# Shaping a minibinder for a C_GCAxxG_C_C family protein

Let's begin with a tyrosine. It sits on a helix of our target, a C_GCAxxG_C_C family protein from Betaproteobacteria, with an arginine next door and a glutamine one turn away. Facing it is a helical binder of 75 residues.

Here is the target: MVDTEQIKASALDAQTRCYRKIHHDTWAFRDCLSGLLAQPGLSAETRLGVAYFGWVGALNSLRVGMAGAEETANEFLPQFRQLQKKLKVDDAMLCTSIEGDCTARTARMLQAEAALPKAPASQRPARARDVDGHQH

And here is the starting binder: MTKEELLELLEKLRNSDVLREVYKEHGGDPDKIFDFAFEIVEEAKKEIPDTDVYFKFSNSIYDIAFDIIADNQNQ

Predicted starting complex, target first:
């Protein structure tokens, strides 16, 4: 039985710790989430919550053309969908913890997923340094 | 704050021009909209003890902020 409460708690923790960093650029947000995922012993539910929120943040970054948006989307979207499949958790189940316009969020997710170009996972812009050298 | 009171506040924020007025007052600077949204979310954390209600509220505020920025880029 999937632990949906753990998924929700993980997504909130990711928001609380990392979403403010998106104000700098999407790479700073991505790096913060990657740090959470680097911890040993994470459940699949915890990983899904982080990946879900990484995808949600990347969607917003894509809408506004923020630096690092495509790279972040391509990093978390596959993890999000793979973990959904593994845990058998659909978009509606994830949206039950978010009151309001859950249908609109699901529609935006599907549209963005269909339109997202596949970017090289290892490539980074020259002015945006890797995790160890990132400044902004 | 009760769930009913929170939903009423969200409806007011969705129907009001508060965040859009902040954006206009700062010359369309996205960083200022993010700063204001973060302030609302931090204040809401103090007022909303229910974690699920807080998560839904904070997500909505951030979504509104991004919607405003995106809308202005399309004008």
């Amino acid at each position: 039985m999937v632990d949906t409460e753990q998924i929700k708690a993980s997504a909130l923790d990711a928001q609380t710790r990392c979403y403010r960093k998106i104000h700098h650029d999407t790479w700073a947000f991505r790096d913060c989430l990657s740090g959470l995922l680097a911890q040993p012993g994470l459940s699949a539910e915890t990983r899904l919550g982080v990946a879900y929120f990484g995808w949600v943040g990347a969607l917003n970054s894509l809408r506004v053309g923020m630096a690092g948006a495509e790279e972040t989307a391509n990093e978390f979207l596959p993890q999000f969908r793979q973990l959904q499949k593994k845990l058998k958790v659909d978009d509606a189940m994830l949206c039950t913890s978010i009151e309001g316009d859950c249908t609109a969020r699901t529609a935006r997710m599907l549209q963005a997923e269909a339109a997202l170009p596949k970017a090289p996972a290892s490539q980074r812009p020259a002015r945006a340094r890797d995790v160890d050298g990132h400044q902004h | 704050m009760t769930k009913e009171e929170l939903l009423e506040l969200l409806e007011k924020l969705r129907n009001s021009d508060v965040l859009r007025e902040v954006y206009k007052e700062h010359g369309g600077d996205p960083d200022k909209i993010f700063d204001f949204a973060f302030e609302i979310v931090e204040e809401a954390k103090k007022e909303i003890p229910d974690t699920d209600v807080y998560f839904k509220f904070s997500n909505s505020i951030y979504d509104i902020a991004f919607d405003i920025i995106a809308d202005n880029q399309n004008q």

None of these binders has been made or assayed, so every structure and outcome is computed. Substitutions are always in the binder, and each mutant is built from and compared with the best design so far, which I call the baseline.

## 1. K3Y

K3Y is predicted to make the binder neither tighter nor looser. On the binder's first helix, neither lysine nor tyrosine holds a lasting contact with the target, and we keep the baseline.

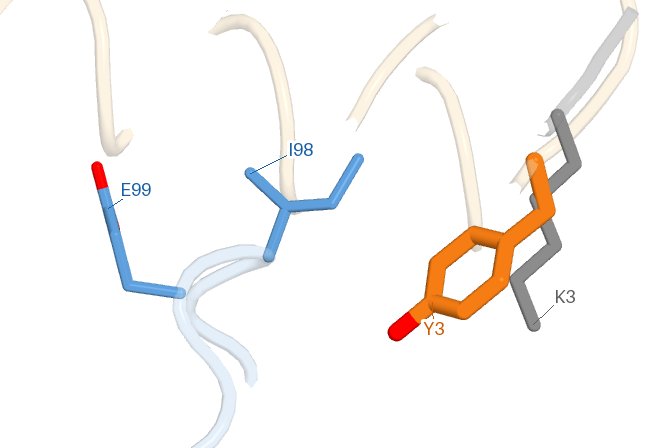
K3Y is shown with target I98 and E99, with the old side chain gray, the new one orange and target residues blue. Each close-up shows one of several predicted models, with close polar atoms joined by dashes; a bond that most other predictions lack is treated as absent in the text.

## 2. K56T

Per the model, K56T probably does not alter affinity. The lysine, on binder helix 4, rests against target E99, whereas the shorter threonine only grazes E99 and G100. That packing seems to be worth little, and the baseline stands.

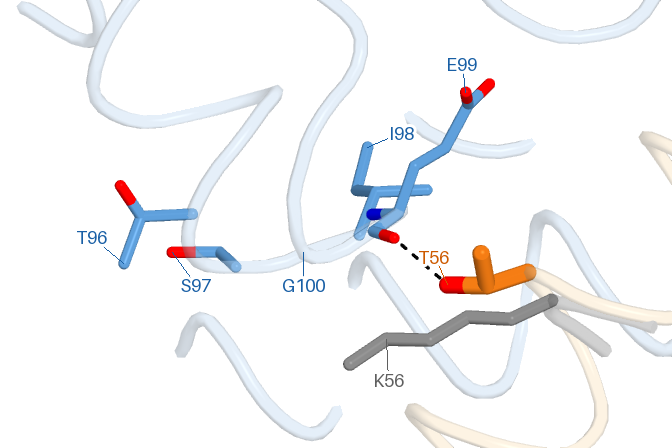
K56T is shown with target residues T96 through G100.

## 3. L7F and F55W

The computed effect of L7F with F55W is neutral. Binder position 7, on helix 1, has no settled partner either way. On helix 4, F55 lies against target A11, L12 and Q15. Tryptophan keeps these, reaches target F53 and I98, and hydrogen-bonds to the I98 backbone, while binder K56 loses target E99. Notice that a wider reach brings this pair no net gain, so neither substitution is kept.

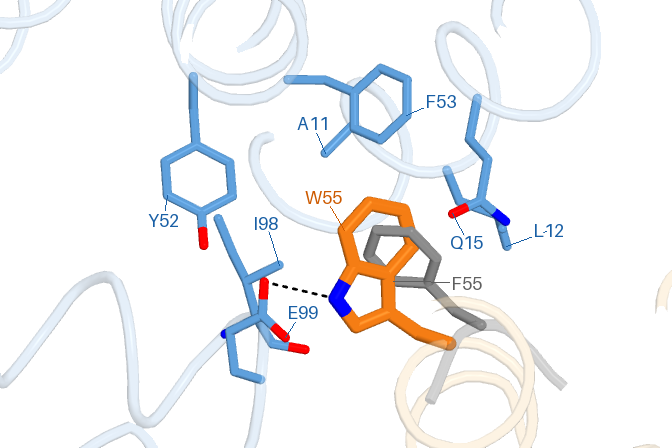
F55W is shown with target residues including A11, L12, Q15, F53 and I98.

## 4. D31N

Predicted binding after D31N is on par with the baseline. The aspartate on binder helix 3 just brushes target H23, while asparagine settles against it and hydrogen-bonds to both H23 and H24. Such bonds may only repay the cost of displacing water. We keep the aspartate.

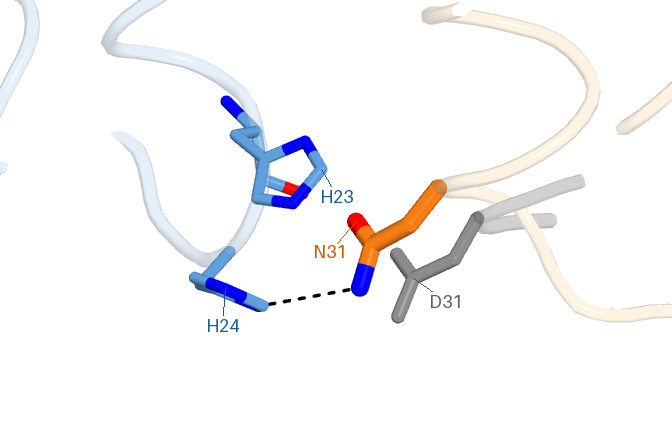
D31N is shown with target H23 and H24.

## 5. L7Y

Introducing L7Y leaves the modelled affinity about where it is. Leucine has no persistent target contact from helix 1, and tyrosine merely skims target E99, apparently too lightly to matter. The baseline is unchanged.

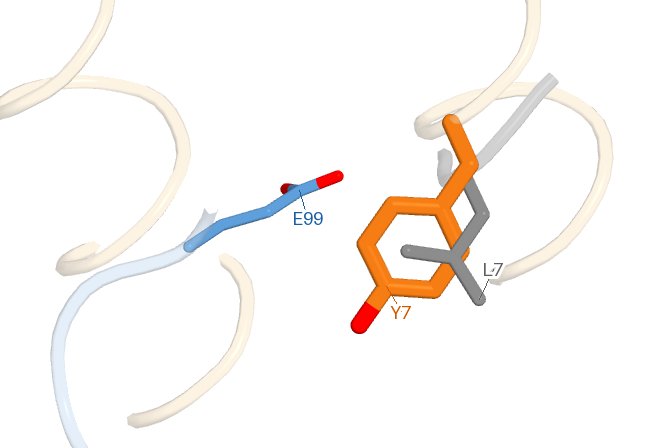
L7Y is shown with target E99.

## 6. E42D

For E42D, the affinity prediction is an improvement over the baseline. Both acids form a salt bridge from binder helix 3 to target R20, but aspartate is a methylene shorter. Meanwhile, on helix 4, D52 gains packing with target K8, N59 a hydrogen bond to target Q15, and D67 a salt bridge to target R108. Perhaps the shorter link seats the whole binder better. E42D is carried forward.

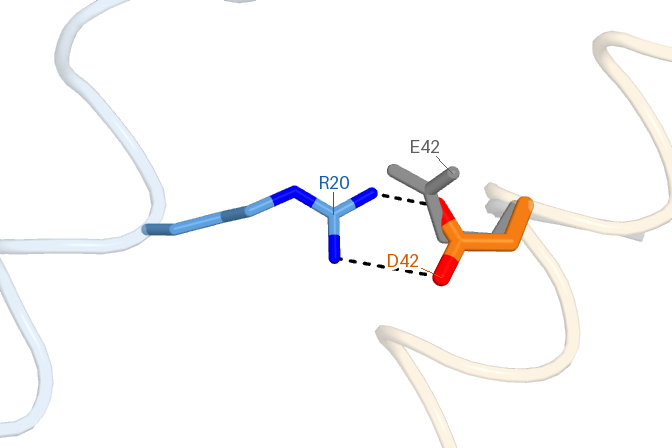
E42D is shown with target R20.

## 7. D67N and Q73E

D67N with Q73E is predicted to make a looser binder. On helix 4, D67 trades its salt bridges with target R63 and R108 for a hydrogen bond to R63. Further along, Q73 leans on target V64 and hydrogen-bonds to its backbone, and glutamate gives up both interactions. Either loss could be responsible, and both substitutions are dropped.

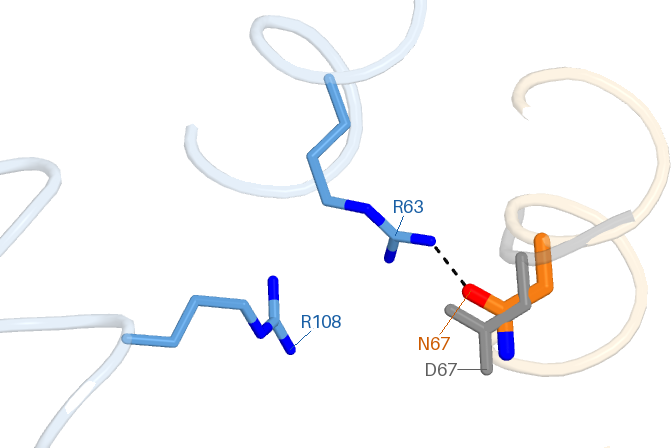
D67N is shown with target R63 and R108.

## 8. F66K

Per the model, F66K lowers affinity sharply. The phenylalanine on helix 4 nestles among target I22, N60 and V64, and with lysine there the binder cannot be placed reliably. A charge is presumably a poor replacement for a ring in this largely nonpolar patch. We keep F66.

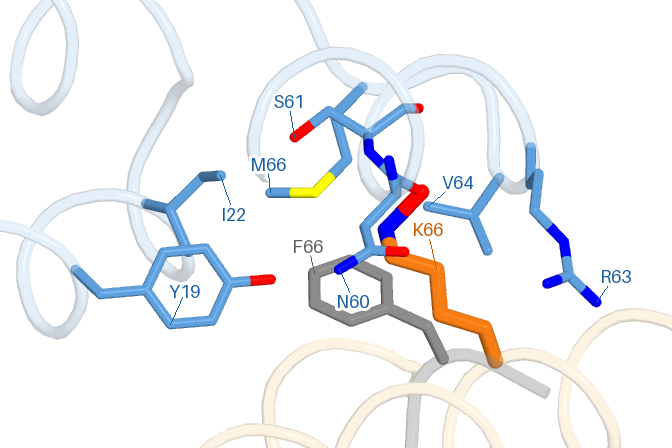
F66K is shown with target residues including I22, N60 and V64.

## 9. R14K

Judged against the baseline, the predicted effect of R14K is neutral. The positive charge on helix 1 is preserved, and neither side chain engages the target consistently in this comparison. Arginine stays.

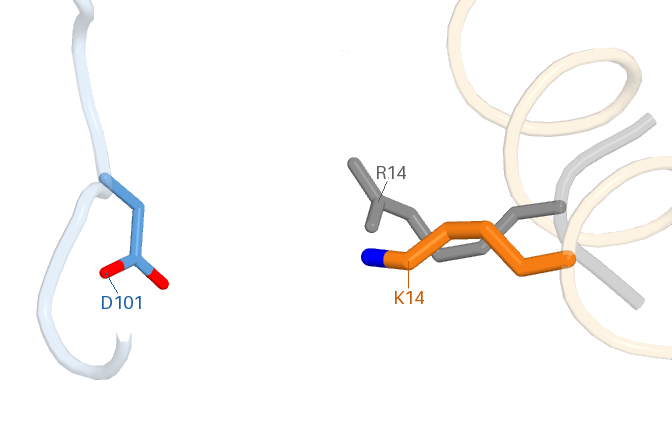
R14K is shown with target D101.

## 10. K45Q and F66H

Computed binding after K45Q and F66H is far worse than the baseline's. Binder K45, on helix 3, only brushes target T16, while F66 sits against target I22, N60 and V64. The mutant has no trustworthy bound arrangement to inspect. Given F66K, I suspect the smaller, more polar histidine, although K45Q cannot be cleared. Neither is kept.

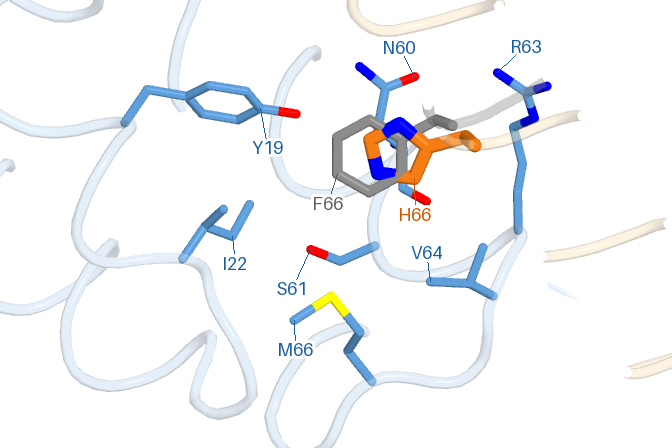
F66H is shown with target residues including I22, N60 and V64.

## 11. F55L and Q73R

Introducing F55L and Q73R lowers the predicted affinity. In this baseline, F55 touches target K8, A11, L12, Q15, F53 and I98, and leucine retains only L12. Arginine at binder position 73 preserves both the packing and the backbone hydrogen bond with target V64. That points toward the missing ring, without isolating it, and the baseline stands.

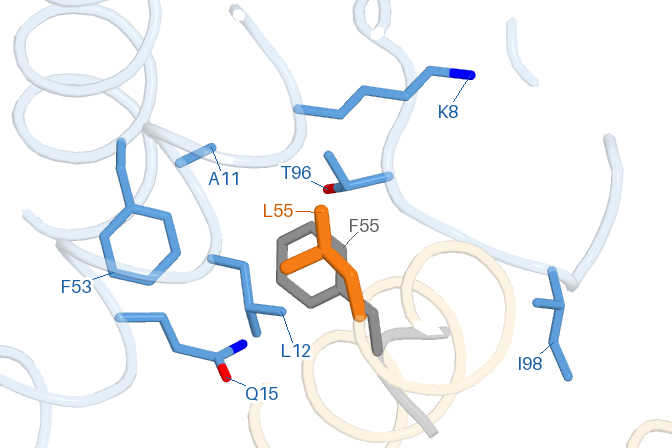
F55L is shown with target residues including A11, L12, Q15 and F53.

## 12. Y54L

For Y54L, the prediction is a gain in affinity. Both side chains reach from helix 4 to target L12, a natural partner for leucine. Elsewhere, binder L6, L7 and F34 pick up target I98, E99 and I22 respectively, and binder D52 no longer sits near the like charge of target E5. Against that, F55 loses its packing with target Q15, and F66 with target I22. The benefit may therefore come from a resettling of the interface. Y54L joins the baseline.

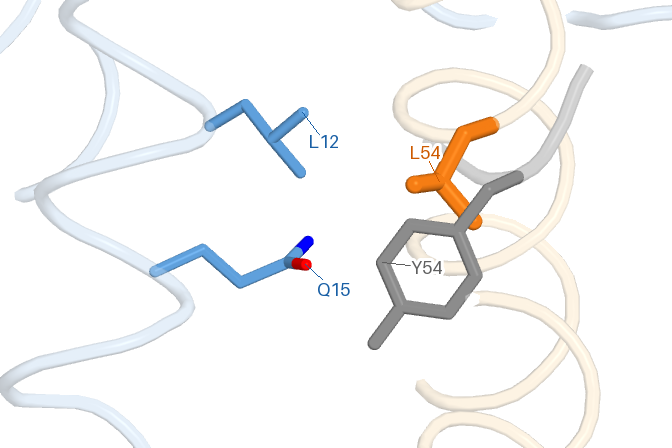
Y54L is shown with target L12 and Q15.

## 13. S58G and D63N

S58G with D63N is predicted to make a tighter binder. On helix 4, glycine gives up serine's hydrogen bond to target Q15, and asparagine exchanges a salt bridge with target R105 for a hydrogen bond to target N60.

Around them, the backbone of binder F55 now hydrogen-bonds to target Q15, D31 bonds to target H23, and T51 meets target K8. Binder K56 escapes the like charge of K8, though F38 loses target H23 and K45 its bond to target T16. Glycine may make room for Q15 to reach the backbone, but we cannot divide the credit. Both are carried forward.

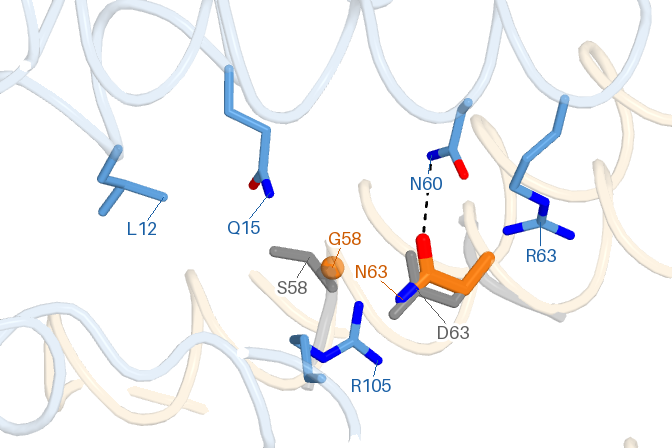
D63N and S58G are shown with target L12, Q15, N60, R63 and R105.

## 14. F38H

Per the model, F38H probably lowers affinity. From helix 3, phenylalanine covers target Y19, our opening tyrosine, along with R20 and I22. Histidine keeps only R20, adding a hydrogen bond to its backbone. Binder N59 gains a bond to target T96, while Y62 loses target Q15. The new polar contacts seem not to repay the lost packing, so F38 stays.

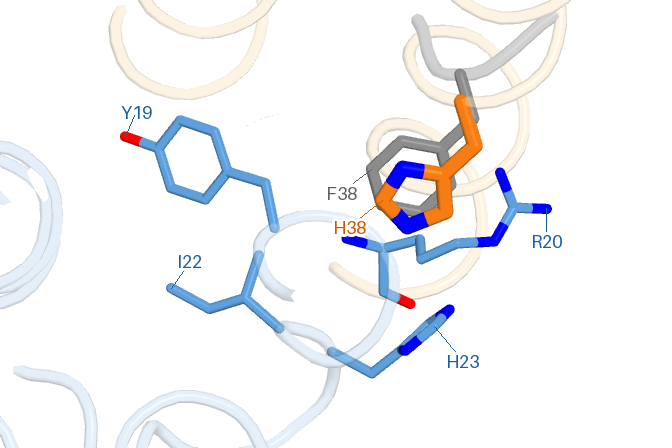
F38H is shown with target Y19, R20, I22 and H23.

## 15. Y23W and F55L

The computed effect of Y23W with F55L is a large reduction in binding. Binder position 23, on helix 2, has no stable target contact with either ring. Leucine at 55 loses packing with target Q15, Y52 and F53 and picks up K8 and I98. Binder L6 and L7 also let go of the target loop at I98 and E99, and new contacts from binder F38, K56 and N59 apparently fail to compensate. The pair is dropped.

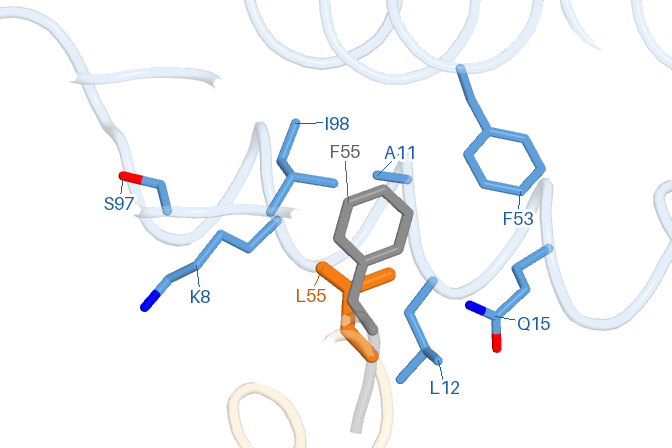
F55L is shown with target residues including K8, L12, F53 and I98.

## 16. F55L

Predicted binding after F55L alone is worse than the baseline's. Leucine keeps target A11, L12 and the backbone hydrogen bond to Q15, and adds K8, but loses packing with Q15, Y52 and F53. It is probably too small to stand in for the ring, so F55 stays. The milder decline here suggests that Y23W adds harm in the previous mutant, which no direct contact explains.

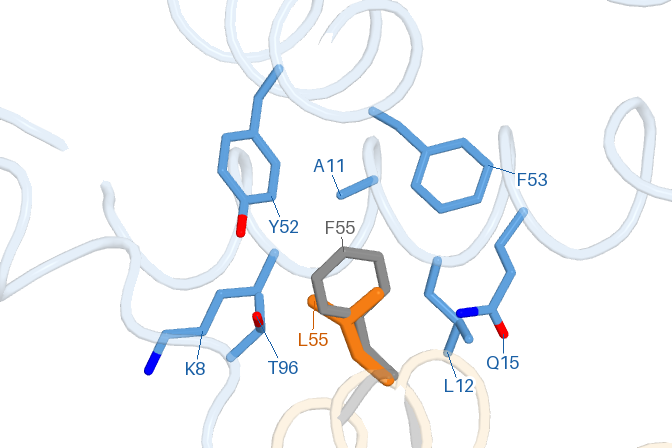
F55L is shown with target residues including L12, Q15, Y52 and F53.

## What this target wants

The best design carries E42D, Y54L, S58G and D63N, and is predicted to bind far better than the start, with a confidently modelled interface.

Here is its sequence: MTKEELLELLEKLRNSDVLREVYKEHGGDPDKIFDFAFEIVDEAKKEIPDTDVLFKFGNSIYNIAFDIIADNQNQ

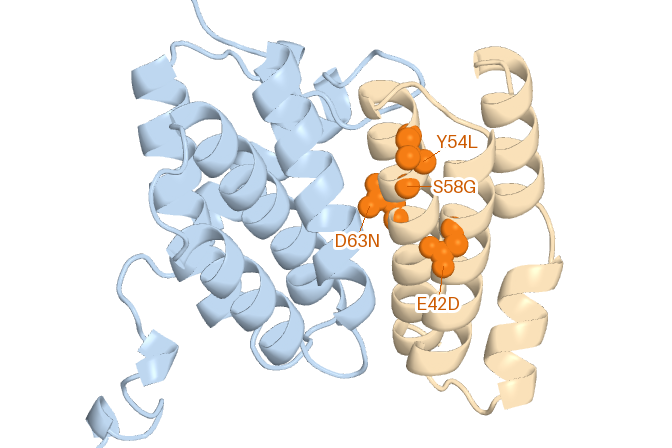
The whole final complex is shown with the target pale blue, the binder pale orange and side chains that differ from the start as orange spheres.

So what should you take away? The predictions favor large, nonpolar aromatic side chains on binder helices 3 and 4: F38 against target Y19, R20 and I22; F55 against target A11, L12, Q15, Y52 and F53; and F66 against target N60, V64 and M66. They disfavor histidine at 38, leucine at 55 and especially lysine at 66, where histidine is also suspect.

Around those rings, they favor a short acid at binder position 42 for target R20, leucine at 54 for target L12, and glycine at 58 together with asparagine at 63, near target Q15 and N60. They also support keeping binder D67 for target R63 and Q73 for target V64, though that evidence comes from paired substitutions.

Finally, avoid judging a substitution by the hydrogen bonds it adds. In these models, new bonds can bring nothing, while the gains come with contacts shifting across the interface and the aromatic anchors retained.